A binder to this site on the peptidase S9 prolyl oligopeptidase catalytic domain-containing protein from Bacillales faced a mixed chemical problem. The surface was mostly helical, with leucine, valine and aromatic side chains lying among amides and carboxylates. Covering the greasy patches meant also taking water away from their polar neighbours, which then needed new hydrogen-bond partners.

Target sequence: MIIVEHDCIESIPVLHVVKQSLFSEKLPLVFFVHGFTSTKEQNLNYAYLMAQKGFRVLLPEALHHGERNNGMNEKELSFHFWDIVLNTIGDLNVIKNHYAKKEMIDSENIGVSGTSMGGIVTLGALTQFDWISAAVSLMGNPNYEQFAQWQLEIIKKQGLQLPLSEDKLNHFMSVLRQYDLSLQPEKLNGRPLLFWHGKQDSVVPFSYAYQFYESLKPQYDQDKWSFIVDEKAGHKVSLEGVNATVEWFEKHLQTVE

Starting nanobody (VHH): EVQLVESGGGVVQPGRSLRLSCAASGFTFSSGWMHWVRQAPGKGLEWIGNIRDGLTAVYNPSLKSLVTISRDDSTNTLYLQMNSLRAEDTAIYYCARNDYLSLLTLFDPELLQYWGKGTLVTVSS

Predicted structure:
Amino acid sequence: MIIVEHDCIESIPVLHVVKQSLFSEKLPLVFFVHGFTSTKEQNLNYAYLMAQKGFRVLLPEALHHGERNNGMNEKELSFHFWDIVLNTIGDLNVIKNHYAKKEMIDSENIGVSGTSMGGIVTLGALTQFDWISAAVSLMGNPNYEQFAQWQLEIIKKQGLQLPLSEDKLNHFMSVLRQYDLSLQPEKLNGRPLLFWHGKQDSVVPFSYAYQFYESLKPQYDQDKWSFIVDEKAGHKVSLEGVNATVEWFEKHLQTVE
Amino acid sequence: EVQLVESGGGVVQPGRSLRLSCAASGFTFSSGWMHWVRQAPGKGLEWIGNIRDGLTAVYNPSLKSLVTISRDDSTNTLYLQMNSLRAEDTAIYYCARNDYLSLLTLFDPELLQYWGKGTLVTVSS
């Protein structure tokens, strides 16, 4: 029987999904981070499939989303996009330490994954945390600086004025560079990473993740470095993307005795 | 209640190094964002950098070669190491905290939620 518990860790709401018979055990752990404007409940399908495989699954609520919503509309929320990403990266460590302290985690077998914004969070987390053993990015982007620049160009083309001086913009970009995996690929340290992305995605462009993947492919262990392309998909993960996520963590997180 | 207490300020000669400390209490130290900010005489607030538990510290690019931010979670203490000090580094140095990172506070540190009293550093020959 799979159970879903609602936990709150340092004001971070989390869905905790696990087999009831394994609840108190040290288990391999998987984080799954939801997308922009979504909620933690929207990814229970991933969590159910992973919990059936014996994982402890944690679905955190991103800042300003779901139970942390403070009444912002989508436009107001979009001005906080990078605040949300960076805070959510840090939240993963707070949550991980909470469950580790409860002796519920196999510390050598921790995965991080997410969709859209959650994929972006996942790729930034790899620059910060050695405790991540394997990861899956669904429609994410490792190029934080370039993606932020692209977002600003979209805003300008929509006729919106940005009251940011060149100095303020440079300062903003310097912060994003610290989490930009494309500028520090050595932080991967050979860890297993799966990308899934639709080629027609107009929300998080396909090419950033794909070019990053191709640039490292010659020097990466091919069992640990994979990109699944969906030629026709836009900004929506296919059933095969869902299944590939579960299979990736089964391959790379379980201990072989 | 949140309390932030800076120490380690004083008079120091140019070219020397100094380490500032910030003792923190009244919150879970590891869950929020800790900052260093300074104010030179007659100037506005200048953000130095920030850190959160488990994350690489982020610095103001103009100060990155001068400073190192670190933390000790066993003592709930934030540190600022400053090297090769110059007279222009004379300032009141503040420890500050936010529960959440706001990238806008890097441009307007007055928006930070919780502040220490500050510690004066005077760099003079």

Every structure and binding effect described here was predicted by computation, and none was measured. Residues are numbered sequentially along each chain, without an antibody scheme.

In the starting model, the nanobody's CDR1 reached target Glu10 and Asn87, while CDR2 lay against the helix carrying target Gly90, Asp91 and Asn93. CDR3 supplied leucines and aromatic rings to a surface that included target Trp82, Leu86, Phe172 and Val175. Each mutant was compared with the baseline, meaning the best design up to that point.

Changing Gly54 to Asn in the nanobody's CDR2 greatly reduced predicted binding. The glycine had only grazed target Asn93, Gln128 and Phe129, and the mutant could not be placed reliably on the target. Glycine needs little room and allows unusual backbone angles, so either property may have mattered here.

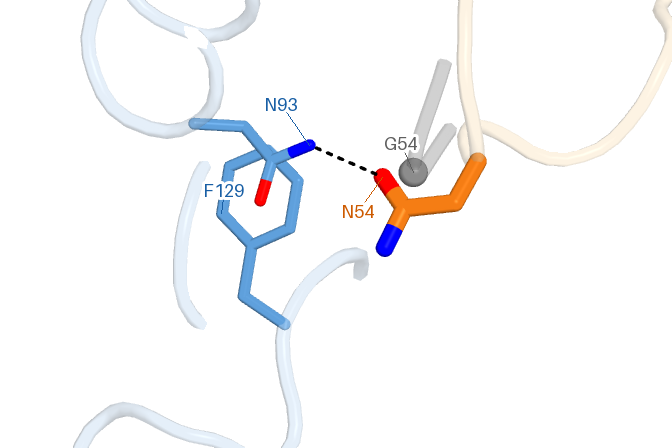
Gly54 to Asn beside target Asn93 and Phe129, with the old residue in gray, the new side chain in orange and target residues in blue. Here and below, any dashes link polar atoms that lie close in one sampled model; the discussion ignores those that don't recur across predictions.

Asp53 to Ser in CDR2, together with Asp99 to Asn in CDR3, reduced predicted binding. Ser53 kept the backbone hydrogen bond to target Asn93 but lacked the one made by the aspartate side chain. Position 99 had no consistent contact in either form. Each substitution removed a negative charge, and their effects could not be separated.

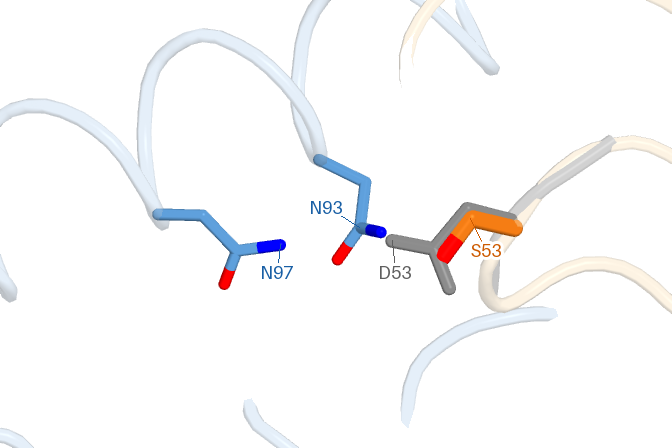
Asp53 to Ser near target Asn93 and Asn97.

With Tyr100 to Asp and Ser102 to His, both in CDR3, predicted binding was essentially unchanged. Aspartate still rested against target Leu63, as tyrosine had. Histidine retained the serine's marginal contact with target Asp83 and brushed His64 as well. An aromatic ring at position 100 seemed dispensable in this pairing, but the starting design remained the baseline.

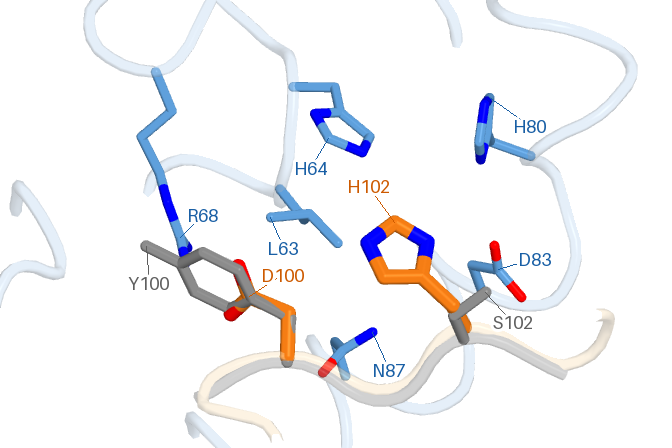
Tyr100 to Asp and Ser102 to His among target Leu63, His64, Arg68 and Asp83.

Leu55 to His in CDR2 left predicted binding sharply reduced. The leucine had nestled against target Gly90, Gln128 and Phe129, whereas the mutant gave no trustworthy complex. A glycine in a helix leaves a shallow hollow that an aliphatic side chain can fill, and a flat, polar imidazole was probably a poor replacement.

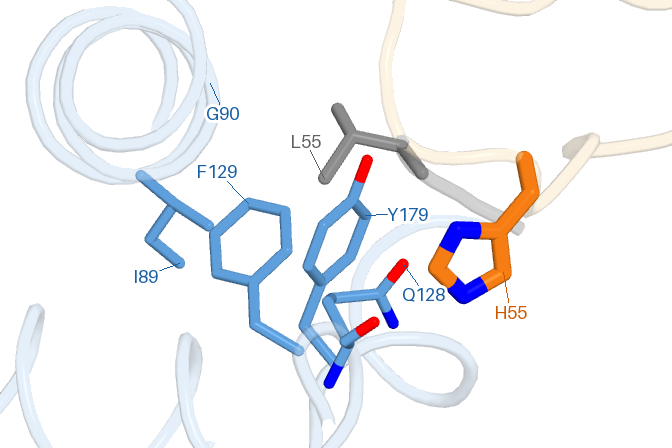
Leu55 to His, overlaid on the earlier design's pose, with target Gly90, Gln128, Phe129 and Tyr179.

Next door, Thr56 to Asp reduced predicted binding. The backbone hydrogen bond to target Gln128 survived, and the aspartate added a salt bridge to target Lys187, but nanobody Thr28 lost its hydrogen bond to target Glu10. Surface salt bridges often yield little because both charges are already well hydrated, which may be why this one did not compensate.

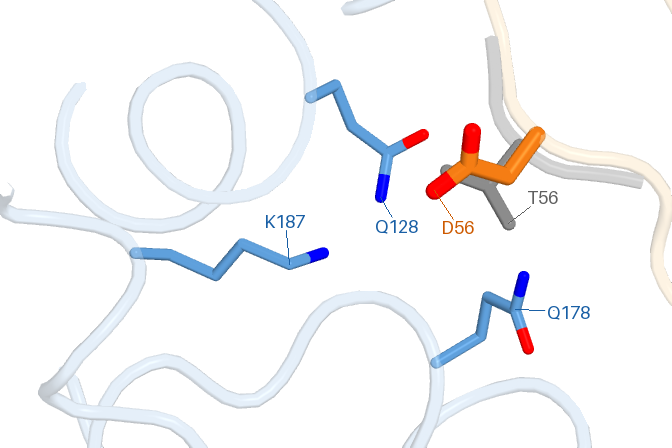
Thr56 to Asp with target Gln128, Gln178 and Lys187.

Pairing Leu55 to Glu with Leu101 to Ile in CDR3 reduced predicted binding. Glu55 formed a hydrogen bond to target Tyr179 but left Gly90, while Ile101 preserved the contacts with target Leu86 and Asn87. Elsewhere CDR3 gained contacts with target His64, Asp83 and Leu176, yet its Leu103 left target Trp82 and its Phe107 left target Lys168 and Phe172. Partly burying a carboxylate was one plausible cost, and the altered CDR3 packing was another.

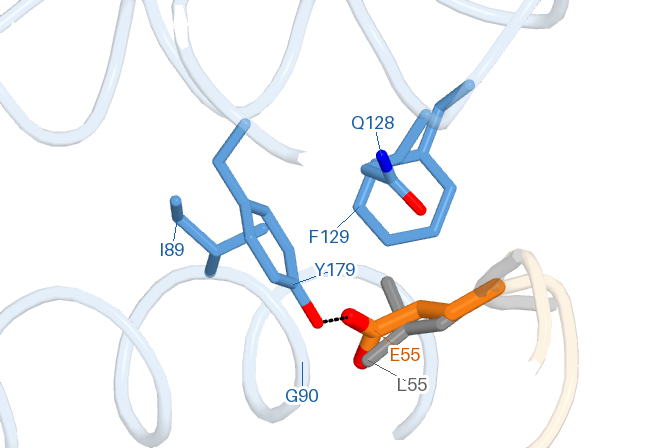
Leu55 to Glu beside target Gly90, Gln128, Phe129 and Tyr179.

Glu110 to Ser in CDR3 improved predicted binding, and this mutant became the baseline. Neither residue had a persistent contact with the target, so the contacts did not explain the gain. An indirect effect on loop shape or overall charge was possible.

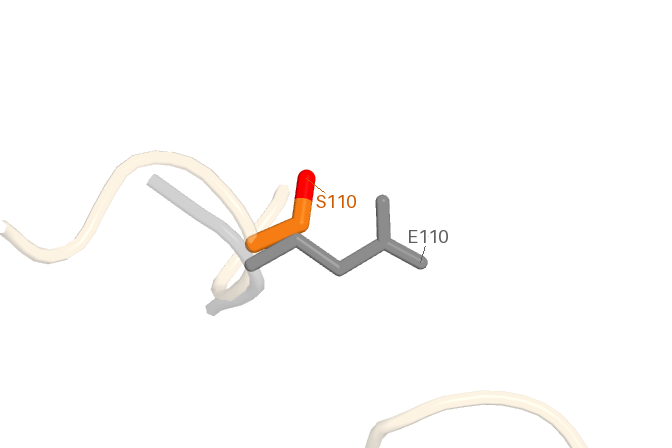
Glu110 to Ser, with no target residue near enough to be drawn.

When Asp53 to Thr was combined with Leu103 to Tyr, predicted binding was greatly reduced. In the baseline, Asp53 had hydrogen-bonded to target Asn93, and Leu103 of CDR3 had sat among target Trp82, Phe172 and Val175 with its backbone bonded to Asp83. No dependable binding arrangement emerged for the mutant. Tyrosine may have been too long and polar for that cluster, although the branched threonine could also have contributed.

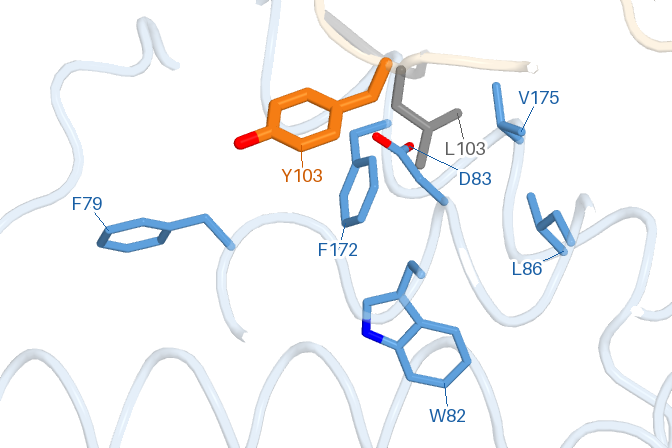
Leu103 to Tyr among target Trp82, Asp83, Leu86, Phe172 and Val175.

Arg52 to Gly in CDR2 reduced predicted binding. Arginine had made a salt bridge with target Asp91, donated a hydrogen bond to the backbone of Asn87 and lain across Gly90. Glycine did none of this, and nanobody Leu55 also lost touch with target Gly90. A long side chain with a positive tip appeared well suited to this stretch of helix.

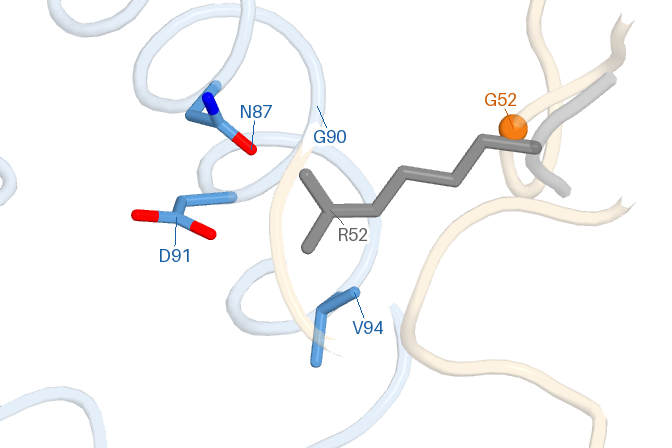
Arg52 to Gly facing target Asn87, Gly90, Asp91 and Val94.

For the mutant carrying Trp33 to Leu in CDR1 and Asp53 to Leu, predicted binding was strongly reduced. Tryptophan had both leaned on target Asn87 and hydrogen-bonded to it, while aspartate had bonded to target Asn93. Leucine side chains cannot make such bonds, but the mutant's placement was too uncertain to show which change mattered more.

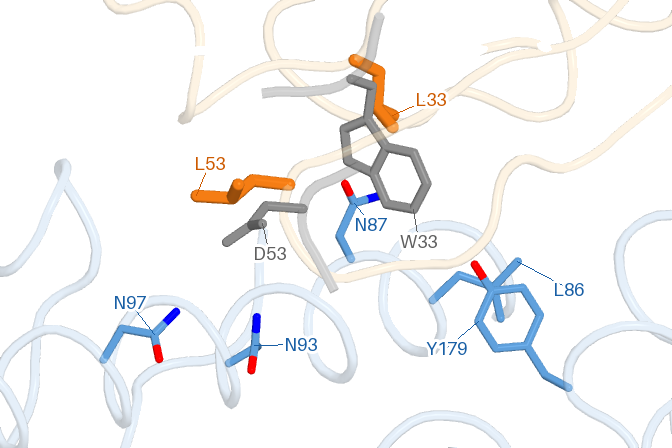
Trp33 to Leu and Asp53 to Leu with target Leu86, Asn87 and Asn93.

Trp33 to Gln plus Thr56 to Tyr greatly reduced predicted binding. Gln33 only skimmed target Asn87, and the hydrogen bond from nanobody Thr28 to target Glu10 disappeared. Tyr56 held the backbone bond to target Gln128 and lay against that residue, where threonine had touched Gln178. Flexible glutamine may have been unable to stand in for a rigid indole, though the tyrosine's share was unknown.

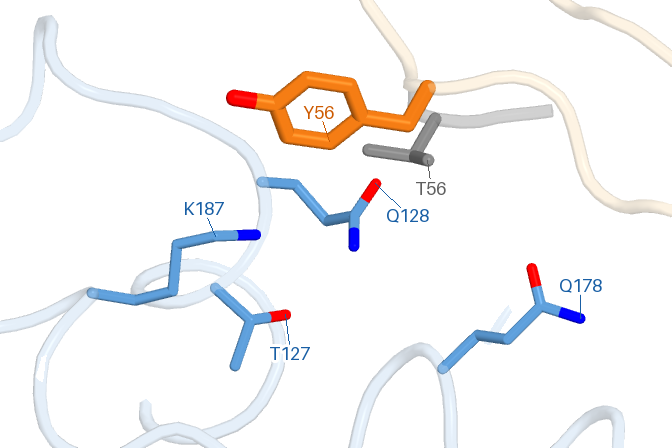
Thr56 to Tyr near target Thr127, Gln128, Gln178 and Lys187.

Within CDR2, Arg52 to Thr with Thr56 to Asn sharply reduced predicted binding. No credible docked structure was obtained. Threonine was presumably too short to reproduce the arginine's contacts with target Asn87 and Gly90, and it had no charge to offer Asp91. Since removing that side chain altogether had cost less, threonine's branching or a disturbance by Asn56 near target Gln128 and Gln178 may have added to the loss.

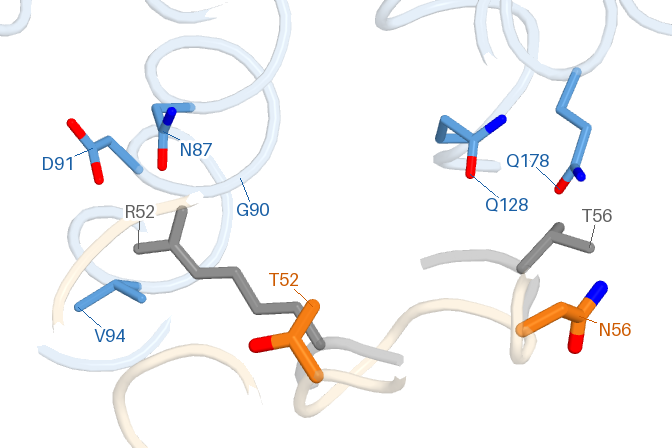
Arg52 to Thr and Thr56 to Asn with target Asn87, Asp91, Gln128 and Gln178.

Leu101 to Ala, on its own, greatly reduced predicted binding. The backbone still bonded to target Asn87, but the methyl group could not reach Leu86. More distant hydrogen bonds also went, from nanobody Thr28 to target Glu10 and from the nanobody's Asp53 backbone to target Asn93. This suggested that the leucine-to-leucine contact helped seat the whole binder.

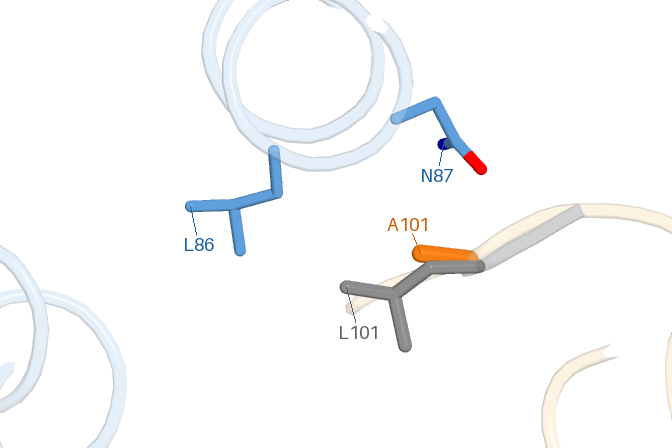
Leu101 to Ala beside target Leu86 and Asn87.

The CDR3 substitutions Asn98 to Ser and Tyr100 to Ile improved predicted binding, and both joined Ser110 in the baseline. Position 98 stayed clear of the target. Ile100 kept the contact with target Leu63 but dropped the one with His64, and nanobody Phe107 left target Phe172. A compact aliphatic group is a reasonable partner for leucine, but no new contact accounted for the gain, and neither substitution could be credited alone.

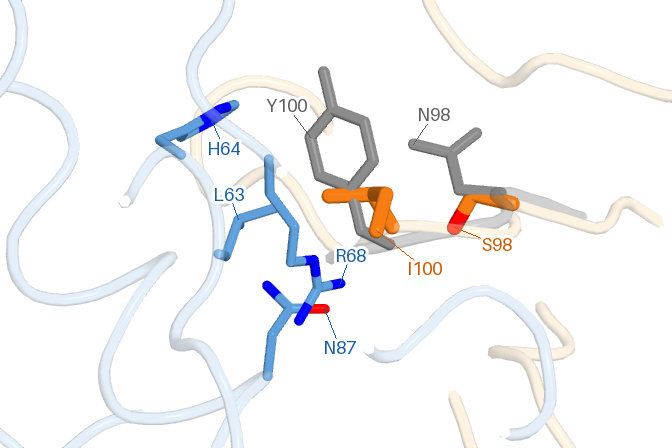
Tyr100 to Ile and Asn98 to Ser with target Leu63, His64, Arg68 and Asn87.

Ile100 back to Tyr, combined with Leu101 to Val, reduced predicted binding. Tyrosine regained target His64, while valine, like alanine, kept the backbone bond to target Asn87 and fell short of Leu86. CDR3 picked up contacts with target Phe79, Asp83 and Leu176, but nanobody Trp47, Val58 and Leu103 lost target His171, Gln178 and Trp82, respectively. The result fitted a need for reach at position 101, though the reversion may also have counted.

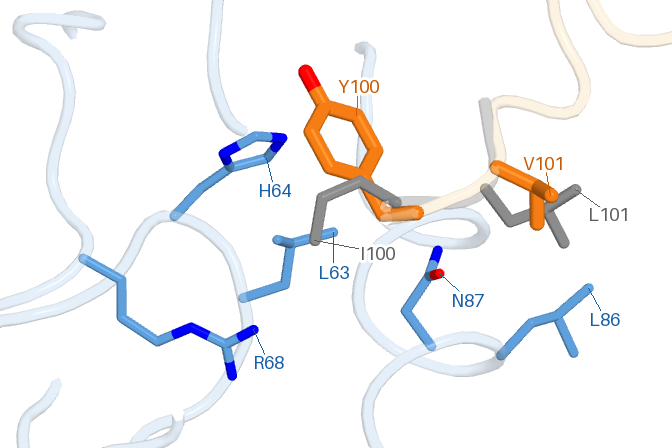
Ile100 to Tyr and Leu101 to Val near target Leu63, His64, Leu86 and Asn87.

After Ser31 to Asn in CDR1 and Val58 to Asn in CDR2, predicted binding was reduced. Serine had sat against target Glu10, which Asn31 hardly reached, and Asn58 kept target Val175 but lost Gln178. Nanobody Phe107 recovered target Phe172. However, nanobody Thr28 lost its bond to target Glu10, and nanobody Trp33 and Leu106 lost their packing against target Asn87 and Val175, respectively. Either amide could have loosened the fit.

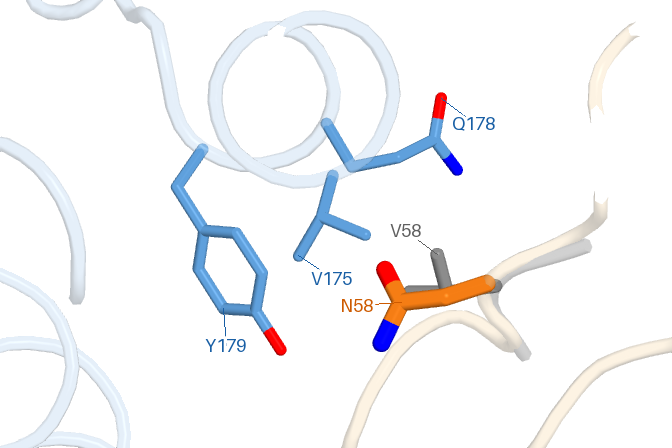
Val58 to Asn beside target Val175, Gln178 and Tyr179.

Asp53 to Ala, together with Leu104 to Arg in CDR3, improved predicted binding, and both were kept. In this baseline Asp53 had bonded to target Asn93 only through its backbone, which alanine did too. Position 104 made no lasting contact before or after, while nanobody Leu55 gained target Tyr179. Shedding an unpaired carboxylate or replacing an unused hydrophobic group might have helped, but the two were not tested apart.

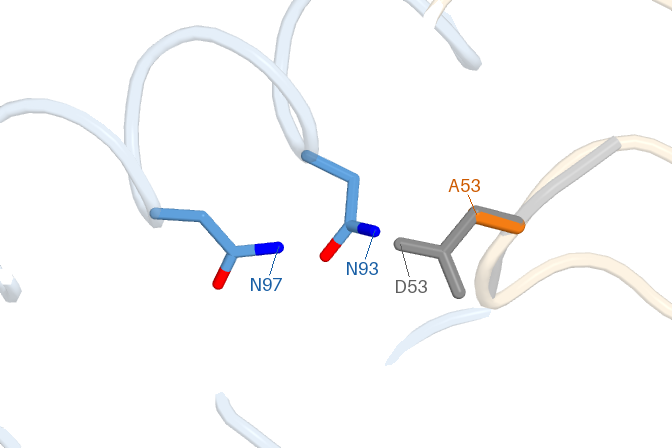
Asp53 to Ala near target Asn93 and Asn97.

That mutant was the best design overall, with a confidently modelled interface and predicted binding greatly improved over the start. It carried Asp53 to Ala, Asn98 to Ser, Tyr100 to Ile, Leu104 to Arg and Glu110 to Ser.

Final sequence: EVQLVESGGGVVQPGRSLRLSCAASGFTFSSGWMHWVRQAPGKGLEWIGNIRAGLTAVYNPSLKSLVTISRDDSTNTLYLQMNSLRAEDTAIYYCARSDILSLRTLFDPSLLQYWGKGTLVTVSS

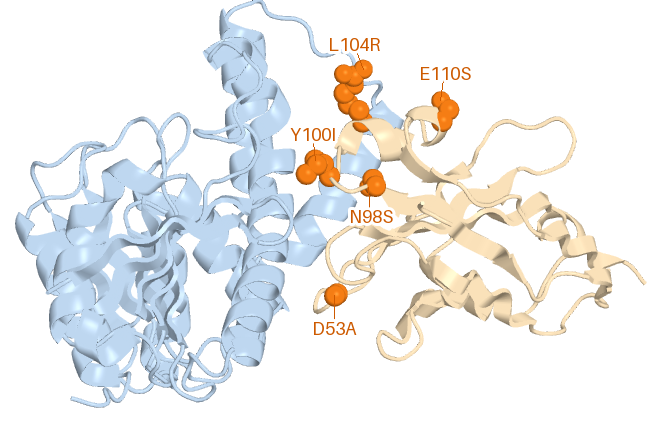
The whole final complex, with the target in pale blue, the nanobody in pale orange and the side chains that differ from the start as orange spheres.

For this target, the predictions favored aliphatic anchors: nanobody Leu55 against target Gly90 and Phe129, Leu101 reaching target Leu86, and Leu103 among target Trp82, Phe172 and Val175. Around them they favored well-placed polar partners, with Arg52 at target Asp91, Trp33 at target Asn87, Thr28 at target Glu10 and Thr56 at target Gln128. Single substitutions supported keeping Arg52, Gly54, Leu55, Thr56 and Leu101. The case for Trp33 and Leu103 rested on paired substitutions, and that for Thr28 on contacts alone.

The predictions went against polar or charged residues at nanobody position 55, shorter side chains at 52 or 101, and asparagine in place of Gly54. They accommodated a small alanine at 53, where the backbone supplied the hydrogen bond, and an isoleucine at 100. New contacts did not guarantee improved predicted binding. Every gain left the anchors intact and included a substitution at a CDR3 position outside the direct interface.